# Variants of a minibinder against an archaeal helix-turn-helix regulator

The target is a helix-turn-helix transcriptional regulator from Candidatus Woesearchaeota archaeon.

Target sequence: MARRGRPTYSKVRQNVIEILHFQGEAYGYQIYKAYKELFPAVTLRVIYYHLSKGKQLGEFEVCEVKKTKGEYSWGGEAEKIFYKLGPKAKPRVDETVRAYFEKQGKSPPATQ

Starting binder sequence: GIYVFLDRAVFDELAKADPDAAQRILRTAEEQNARDGEGDENLFVVEFPIKPGNLKPPADNGGVEIIIRSPEQAIRFMRSQ

A model of the two together, with the target as the first chain:
């Protein structure tokens, strides 16, 4: 939901900005998985909506598109779209998000 | 799900070329915008169901993404639905 009477920003999209700040590059489902662990749940469609909207606003950039050919019913391709932060993004560098990504990279089995 | 992305310019061209396909996309988008409380008249992000037997699922079980860049692409996709 865009804020009325202020520049158009979204709490959900800001949360995606925070995730991408620490993750670097990611595609929508990766972002969605992290999002569900960190914030009140939204649908995967909502994540894709905000990625697309943020790309339009300059907050995200597409850094890679991987295409797959195969047995899709439309006879064409599917794409996996990788995003990174764009020049308009303003990450807050959220400490809870930082801690989440640090735990993902620092959880050896023997000492947890 | 299959997540289809198109902007208003492509949608408007589709509406000229195949009004029925454009209407199906519009109705689906309006339903999903209402369901999710998120939408932009100039940007369509629309979810379609995955049908049995017509897809190889991603290894990570994520969504299938399709960028529609032309009305021809949209028509081909909608014929498969």
């Amino acid at each position: 939901m865009a804020r009325r009477g202020r520049p158009t920003y979204s709490k959900v999209r800001q949360n995606v900005i925070e995730i991408l700040h620490f993750q670097g590059e990611a595609y929508g489902y990766q972002i969605y998985k992290a999002y569900k662990e960190l914030f009140p749940a939204v649908t995967l469609r909502v994540i894709y909506y905000h990625l697309s909207k943020g790309k339009q606003l300059g907050e995200f950039e597409v850094c890679e598109v991987k295409k797959t050919k195969g047995e899709y019913s439309w006879g064409g391709e599917a794409e996996k779209i990788f995003y990174k932060l764009g020049p308009k993004a303003k990450p807050r560098v959220d400490e809870t998000v930082r801690a989440y990504f640090e735990k993902q990279g620092k959880s050896p089995p023997a000492t947890q | 799900g299959i997540y289809v992305f198109l902007d208003r310019a492509v949608f408007d061209e589709l509406a000229k070329a195949d009004p029925d396909a454009a209407q199906r996309i519009l109705r689906t988008a309006e339903e999903q915008n209402a369901r999710d409380g998120e939408g932009d008249e100039n940007l369509f992000v629309v979810e379609f169901p995955i049908k049995p037997g017509n897809l190889k699922p991603p290894a990570d079980n994520g969504g299938v993404e399709i960028i529609i860049r032309s009305p021809e692409q949209a028509i081909r996709f909608m014929r498969s639905q």

All structures and outcomes here are computed rather than measured, so experiments could tell a different story.

## 1. Position 54

What does serine in place of Asn54 do in a binder loop?

Result: The variant ranks about level with the starting design, which remains the reference, the best design so far. Asparagine hydrogen-bonds to target Ser73, and serine keeps a link to it, backbone to backbone. Binder Ile2 and Val64 lose touch with target Trp74 at no evident cost.

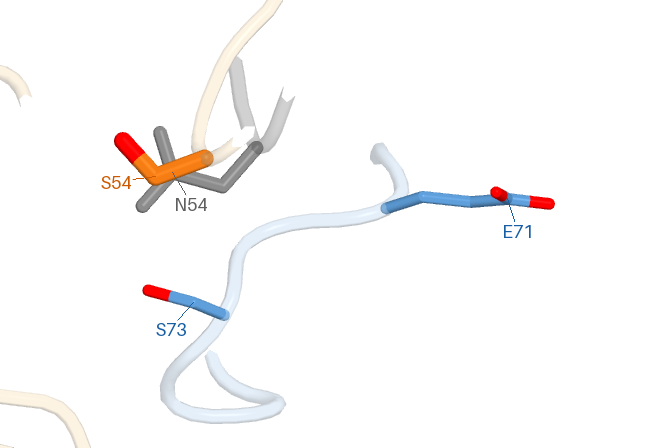
Serine in place of Asn54 near target Glu71 and Ser73, with the old side chain gray, the new one orange and target residues blue. These views use one predicted model apiece and draw its polar contacts as dashes; the description keeps to bonds found in a majority of the models.

## 2. Position 54 again

How does the longer glutamine fare in place of Asn54?

Result: The rank hardly moves, and the reference stands. Glutamine offers the same amide group and also hydrogen-bonds to target Ser73, suggesting that this link accommodates polar residues of different lengths.

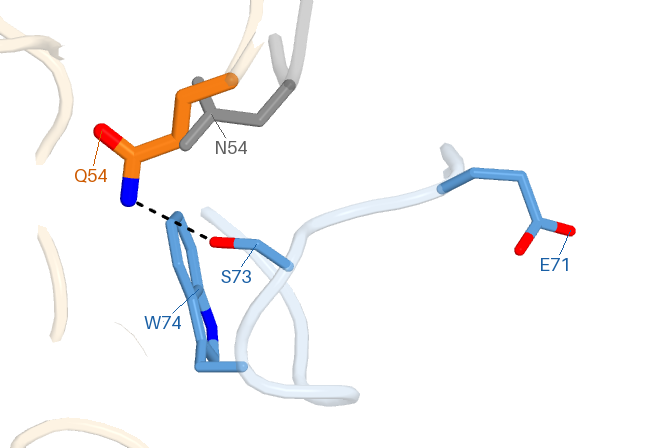
Glutamine in place of Asn54, with target Glu71, Ser73 and Trp74.

## 3. Positions 36 and 38

What happens with asparagine in place of Asp36, in the binder's second helix, and methionine in place of Glu38, in the following loop?

Result: This variant ranks far worse and is dropped. In the reference, Asp36 forms a salt bridge with target Arg45, while Glu38 lies against target Val46 and Tyr49 and hydrogen-bonds to target His50. Removing both negative charges plausibly undermines this patch. However, the variant cannot be placed reliably on the target, and neither swap can be blamed alone.

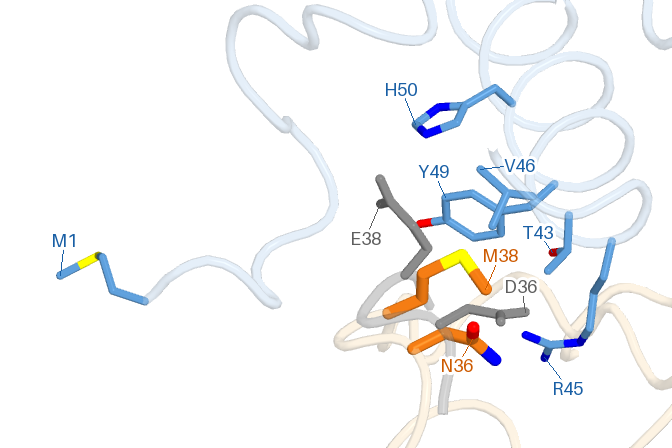
Asparagine in place of Asp36 and methionine in place of Glu38, with target Arg45, Val46, Tyr49 and His50.

## 4. Positions 40 and 56

What about two loop swaps that preserve charge, glutamate in place of Asp40 and arginine in place of Lys56?

Result: The binder is predicted to bind more weakly, so neither is kept. Asp40 forms a salt bridge with target Lys53, whereas the longer glutamate hydrogen-bonds to target Tyr49 instead. Lys56 only grazes the target, and arginine finds no lasting partner. The lost salt bridge is a likely cause, though the swaps are not tested separately.

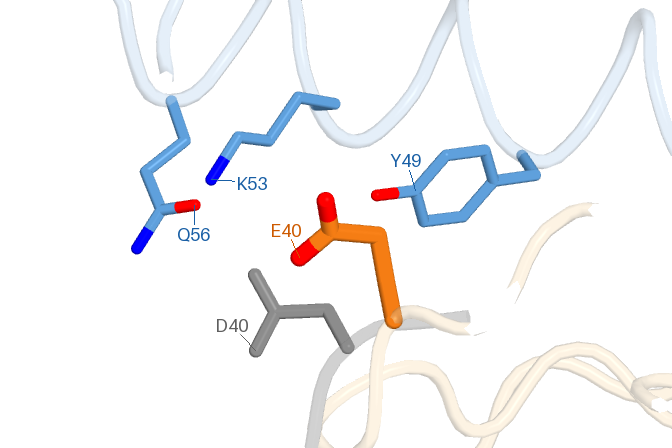
Glutamate in place of Asp40, with target Tyr49, Lys53 and Gln56.

## 5. Positions 55 and 80

How does the binder respond to tyrosine in place of Leu55, in a loop, and glutamine in place of Ser80, in its third helix?

Result: The pair is predicted to be tolerated, without displacing the reference. Leucine only brushes target Glu71 and Tyr72, while tyrosine rests against the latter. Glutamine touches target Ser73 and Trp74 as serine does. The added aromatic contact brings no net gain in this pairing.

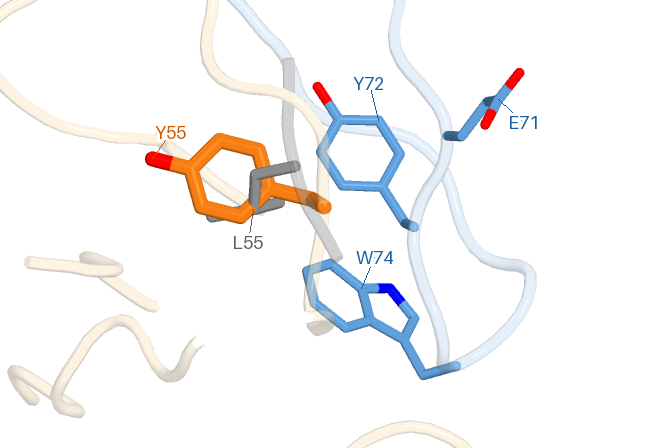
Tyrosine in place of Leu55, with target Glu71, Tyr72 and Trp74.

## 6. Position 38

What follows from reversing a loop charge, with arginine in place of Glu38?

Result: It ranks lower, and glutamate stays. Arginine still touches target Tyr49 but gives up target Val46, the hydrogen bond to target His50 and a backbone hydrogen bond to target Arg45. A long, positive side chain probably suits the neighborhood of that target arginine poorly.

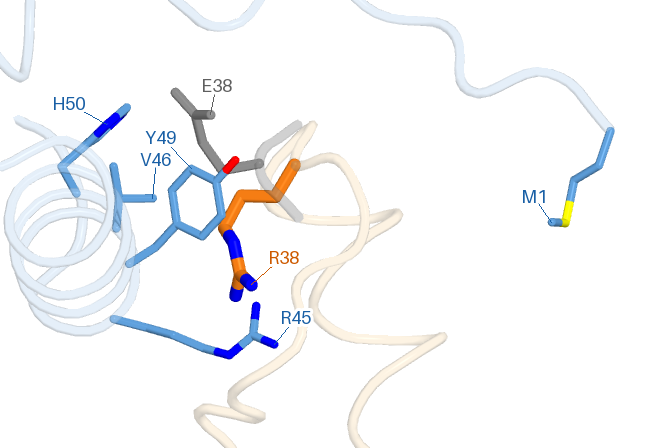
Arginine in place of Glu38, with target Arg45, Val46, Tyr49 and His50.

## 7. Positions 62 and 66

What comes of proline in place of Gly62, in a loop, together with valine in place of Ile66, in the binder's third strand?

Result: The variant ranks better and becomes the reference, carrying both swaps forward. Glycine scarcely reaches target Tyr29, whereas proline sits against it. Valine retains isoleucine's contact with target Trp74. Backbone hydrogen bonds appear from binder Asp60 to target Tyr27 and from binder Gly63 to target Tyr48. Proline may hold the loop in a useful shape, but the credit belongs to the pair.

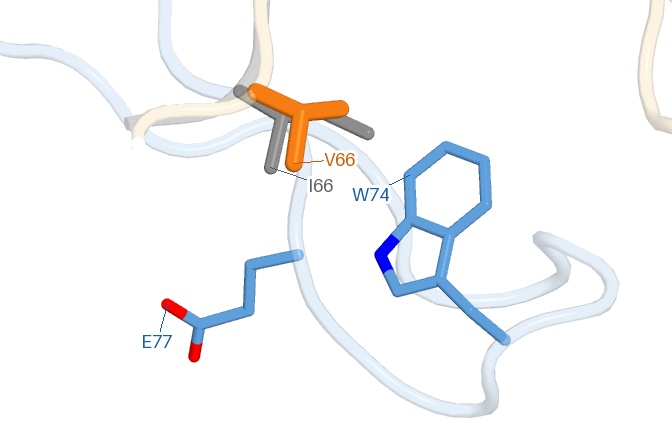
Valine in place of Ile66, with target Trp74 and Glu77.

## 8. Position 69

How does methionine do in place of Arg69, in the loop after the third strand?

Result: Predicted binding is weaker, so arginine is retained. Its salt bridge with target Glu79 gives way to uncharged contact with target Glu79 and Ile81. The binder also shifts, and its Gln32 loses hold of target Arg45. Nonpolar contact apparently cannot replace the charge pair.

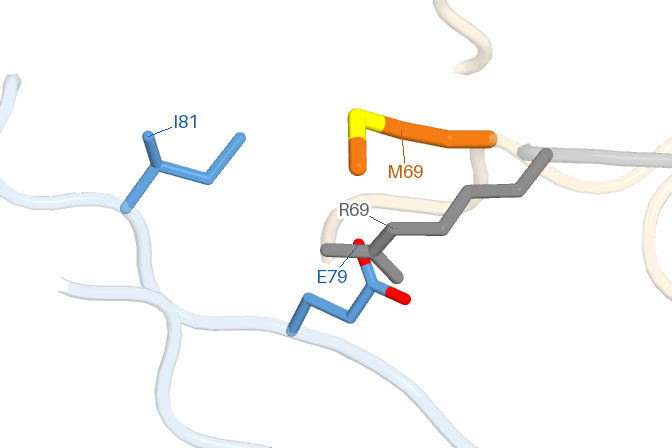
Methionine in place of Arg69 near target Glu79 and Ile81, with the old binder overlaid on the new pose.

## 9. Position 80

What is the effect of alanine in place of Ser80 in the third helix?

Result: The rank is essentially unchanged, and the swap is not kept. Alanine meets target Ser73 and Trp74, just as serine and glutamine do, so the serine hydroxyl appears dispensable.

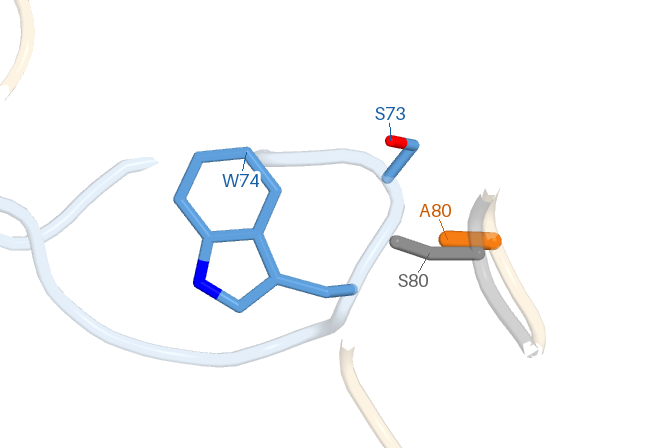
Alanine in place of Ser80, with target Ser73 and Trp74.

## 10. Position 64

What does leucine in place of Val64 do in the third strand?

Result: The swap is predicted to be advantageous and joins the reference. Valine touches target Tyr72, while leucine reaches Ala78 on a target strand. Binder Leu55 also settles against target Gly70 and Glu71, and binder Leu43 against target Tyr49. The longer hydrophobic side chain may fill this space more snugly.

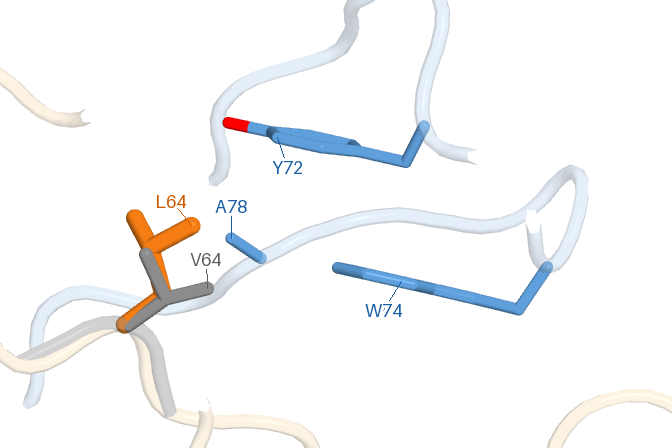
Leucine in place of Val64, with target Tyr72, Trp74 and Ala78.

## 11. Position 32

How does tyrosine in place of Gln32 play out in the second helix?

Result: The variant ranks far lower and is set aside. Both residues lie against target Arg45, but only glutamine comes with a backbone hydrogen bond to it. A rigid ring may disturb the geometry that this bond needs.

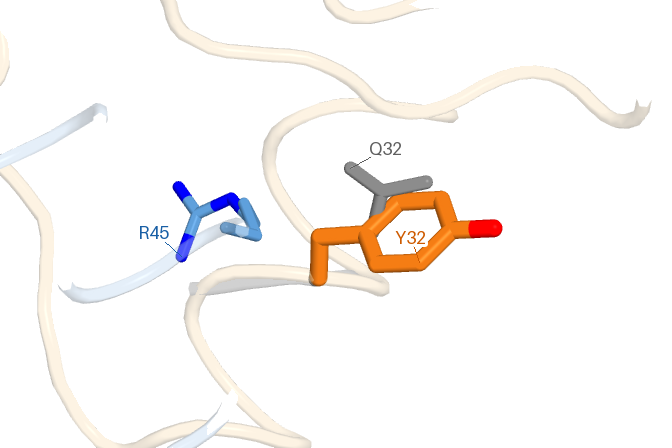
Tyrosine in place of Gln32, with target Arg45.

## 12. Position 45

What if the binder's second strand carries glutamate in place of Val45?

Result: Binding is predicted to be far weaker, and valine stays. Valine nestles against target Tyr48 and Tyr49. Glutamate keeps the backbone hydrogen bond to target Arg45 but leaves both rings, hydrogen-bonding to target Ser52 as the binder shifts. This aromatic patch probably compensates poorly for taking a charged group out of water.

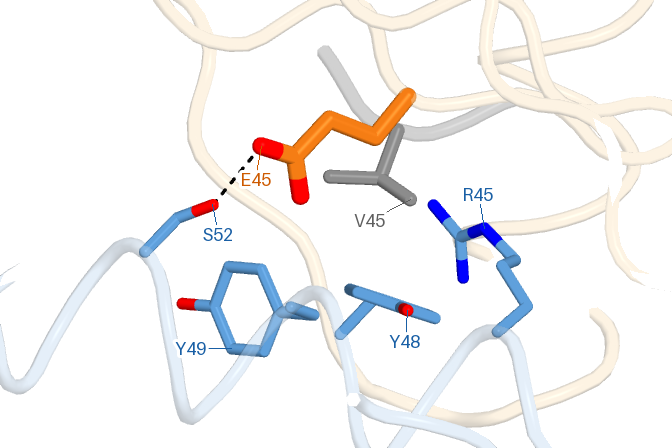
Glutamate in place of binder Val45, with target Arg45, Tyr48, Tyr49 and Ser52.

## 13. Position 67

Where does leucine in place of Ile67, in the third strand, leave the design?

Result: It ranks worse, and the reference holds. Both isomers touch target Glu79 and Ile81, although binder Leu55 slips away from target Glu71. The contacts do not clearly explain the drop. Isoleucine's greater preference for strands is one possibility.

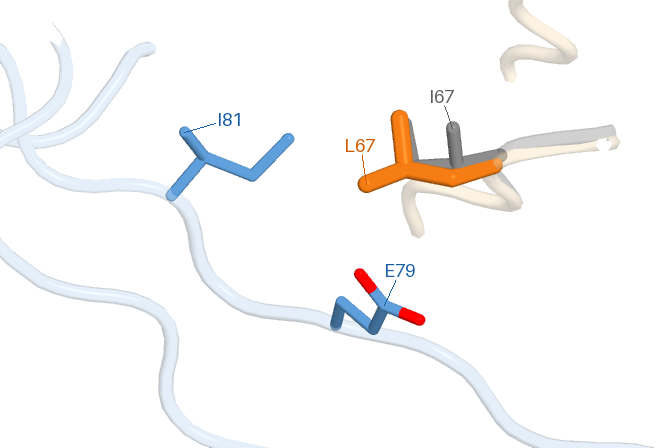
Leucine in place of Ile67, with target Glu79 and Ile81.

## 14. Position 65

What happens on the same strand with glutamine in place of Glu65?

Result: The variant ranks about the same and is not adopted. A hydrogen bond to the backbone of target Ile81 disappears, but contact with target Tyr48 and Ile81 persists, as does backbone pairing with target Glu79. That pairing may matter more than the side chain's charge.

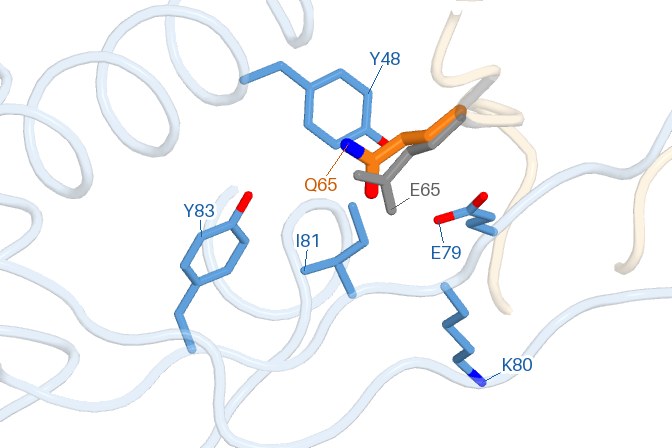
Glutamine in place of Glu65, with target Tyr48, Glu79, Lys80 and Ile81.

## 15. Position 5

How does threonine in place of Phe5, in the first strand, compare?

Result: It is predicted to be tolerated, leaving the reference unchanged. Phenylalanine leans on target Tyr48 and Ser52, while threonine only skims the latter. Either the ring contributes little, or gains elsewhere offset its loss, such as a salt bridge from binder Asp60 to target Lys80.

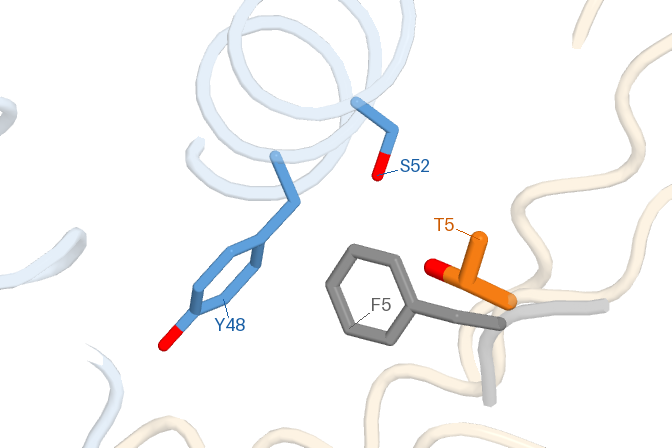
Threonine in place of Phe5, with target Tyr48 and Ser52.

## 16. Position 39

What does isoleucine in place of Gly39 do in the loop after the second helix?

Result: The rank stays about even, and glycine is retained. Isoleucine rests on target Tyr49, and binder Asp40 takes over the backbone hydrogen bond to that residue. Binder Glu38 loses contacts, including its hydrogen bond to target His50, so this loop seems able to trade one interaction for another.

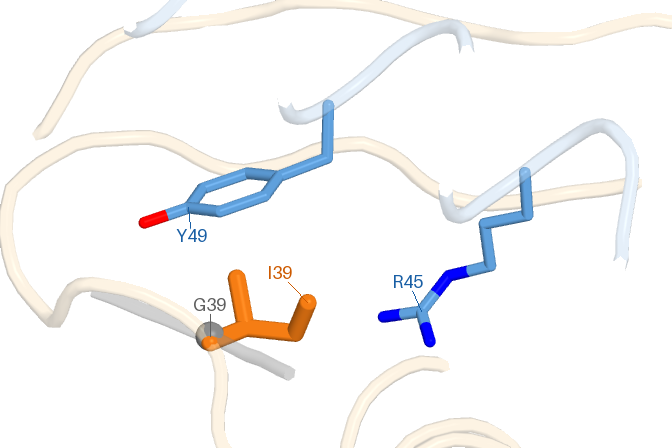
Isoleucine in place of Gly39, with target Arg45 and Tyr49.

## 17. Position 55

What is the outcome with proline in place of Leu55 in its loop?

Result: This variant is predicted to bind more tightly and becomes the reference. Contact moves from target Gly70 and Glu71 to target Glu71 and Tyr72, and binder Asn54 gains a hydrogen bond to the backbone of target Ser73. Tyrosine at position 55 also reaches target Tyr72 in variant 5, with no net benefit, so proline's advantage may lie in restraining the loop.

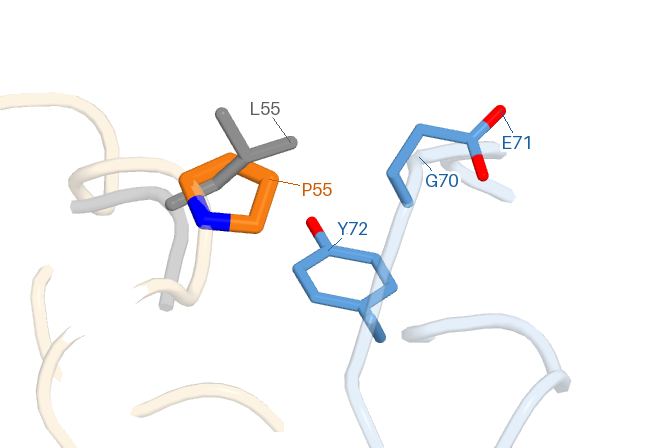
Proline in place of Leu55, with target Gly70, Glu71 and Tyr72.

## 18. Positions 32 and 66

What about histidine in place of Gln32, in the second helix, with alanine in place of Val66, in the third strand?

Result: The pair is predicted to be severely damaging and is discarded. Histidine, like tyrosine, stays against target Arg45 but loses the backbone hydrogen bond. Alanine still touches target Trp74, but nearby binder Gly63 loses its bond to target Tyr48, and binder Leu64 parts from target Ala78. Either swap, or both, could be responsible.

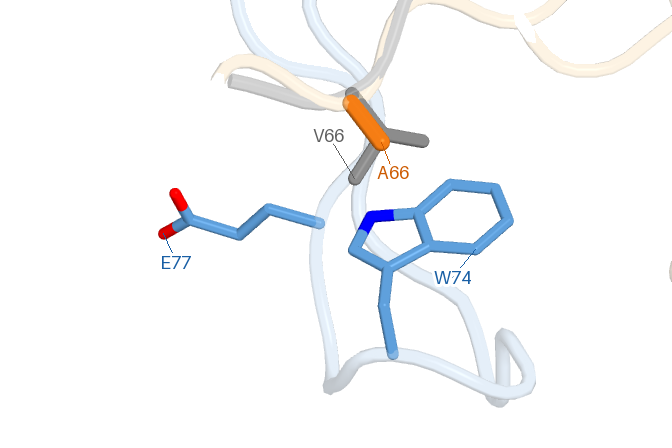
Alanine in place of Val66, with target Trp74 and Glu77.

## Which design ranks highest?

Variant 17 is the overall best and ranks far better than the start, with a confidently predicted interface. It carries proline in place of Leu55, proline in place of Gly62, leucine in place of Val64 and valine in place of Ile66.

Final binder sequence: GIYVFLDRAVFDELAKADPDAAQRILRTAEEQNARDGEGDENLFVVEFPIKPGNPKPPADNPGLEVIIRSPEQAIRFMRSQ

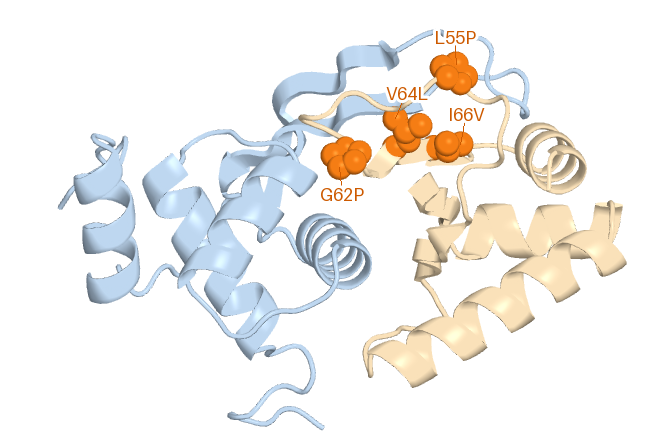
The final complex, with the target pale blue, the binder pale orange and side chains that differ from the start as orange spheres.

## What does this target want from a binder?

Around target Arg45, His50 and Lys53, the predictions favor a polar, acidic binder surface made of Gln32, Asp36, Glu38 and Asp40, though the evidence for both aspartates comes from paired swaps. Beside it, target Tyr48 and Tyr49 suit a compact hydrophobic residue, binder Val45.

Along the target strand from Ala78 to Ile81, they favor a binder strand that pairs through its backbone and presents hydrophobic Leu64 and Ile67, followed by Arg69 to meet the charge of target Glu79. The highest-ranked binder also has prolines in its contacting loops: Pro55 against target Glu71 and Tyr72, and Pro62, introduced together with Val66, against target Tyr29.

The predictions argue against a ring at binder position 32, a positive charge at 38, a negative charge at 45, leucine at 67 and loss of the charge at 69. Binder positions 5, 39, 54, 65 and 80 accept the swaps tried with little predicted effect.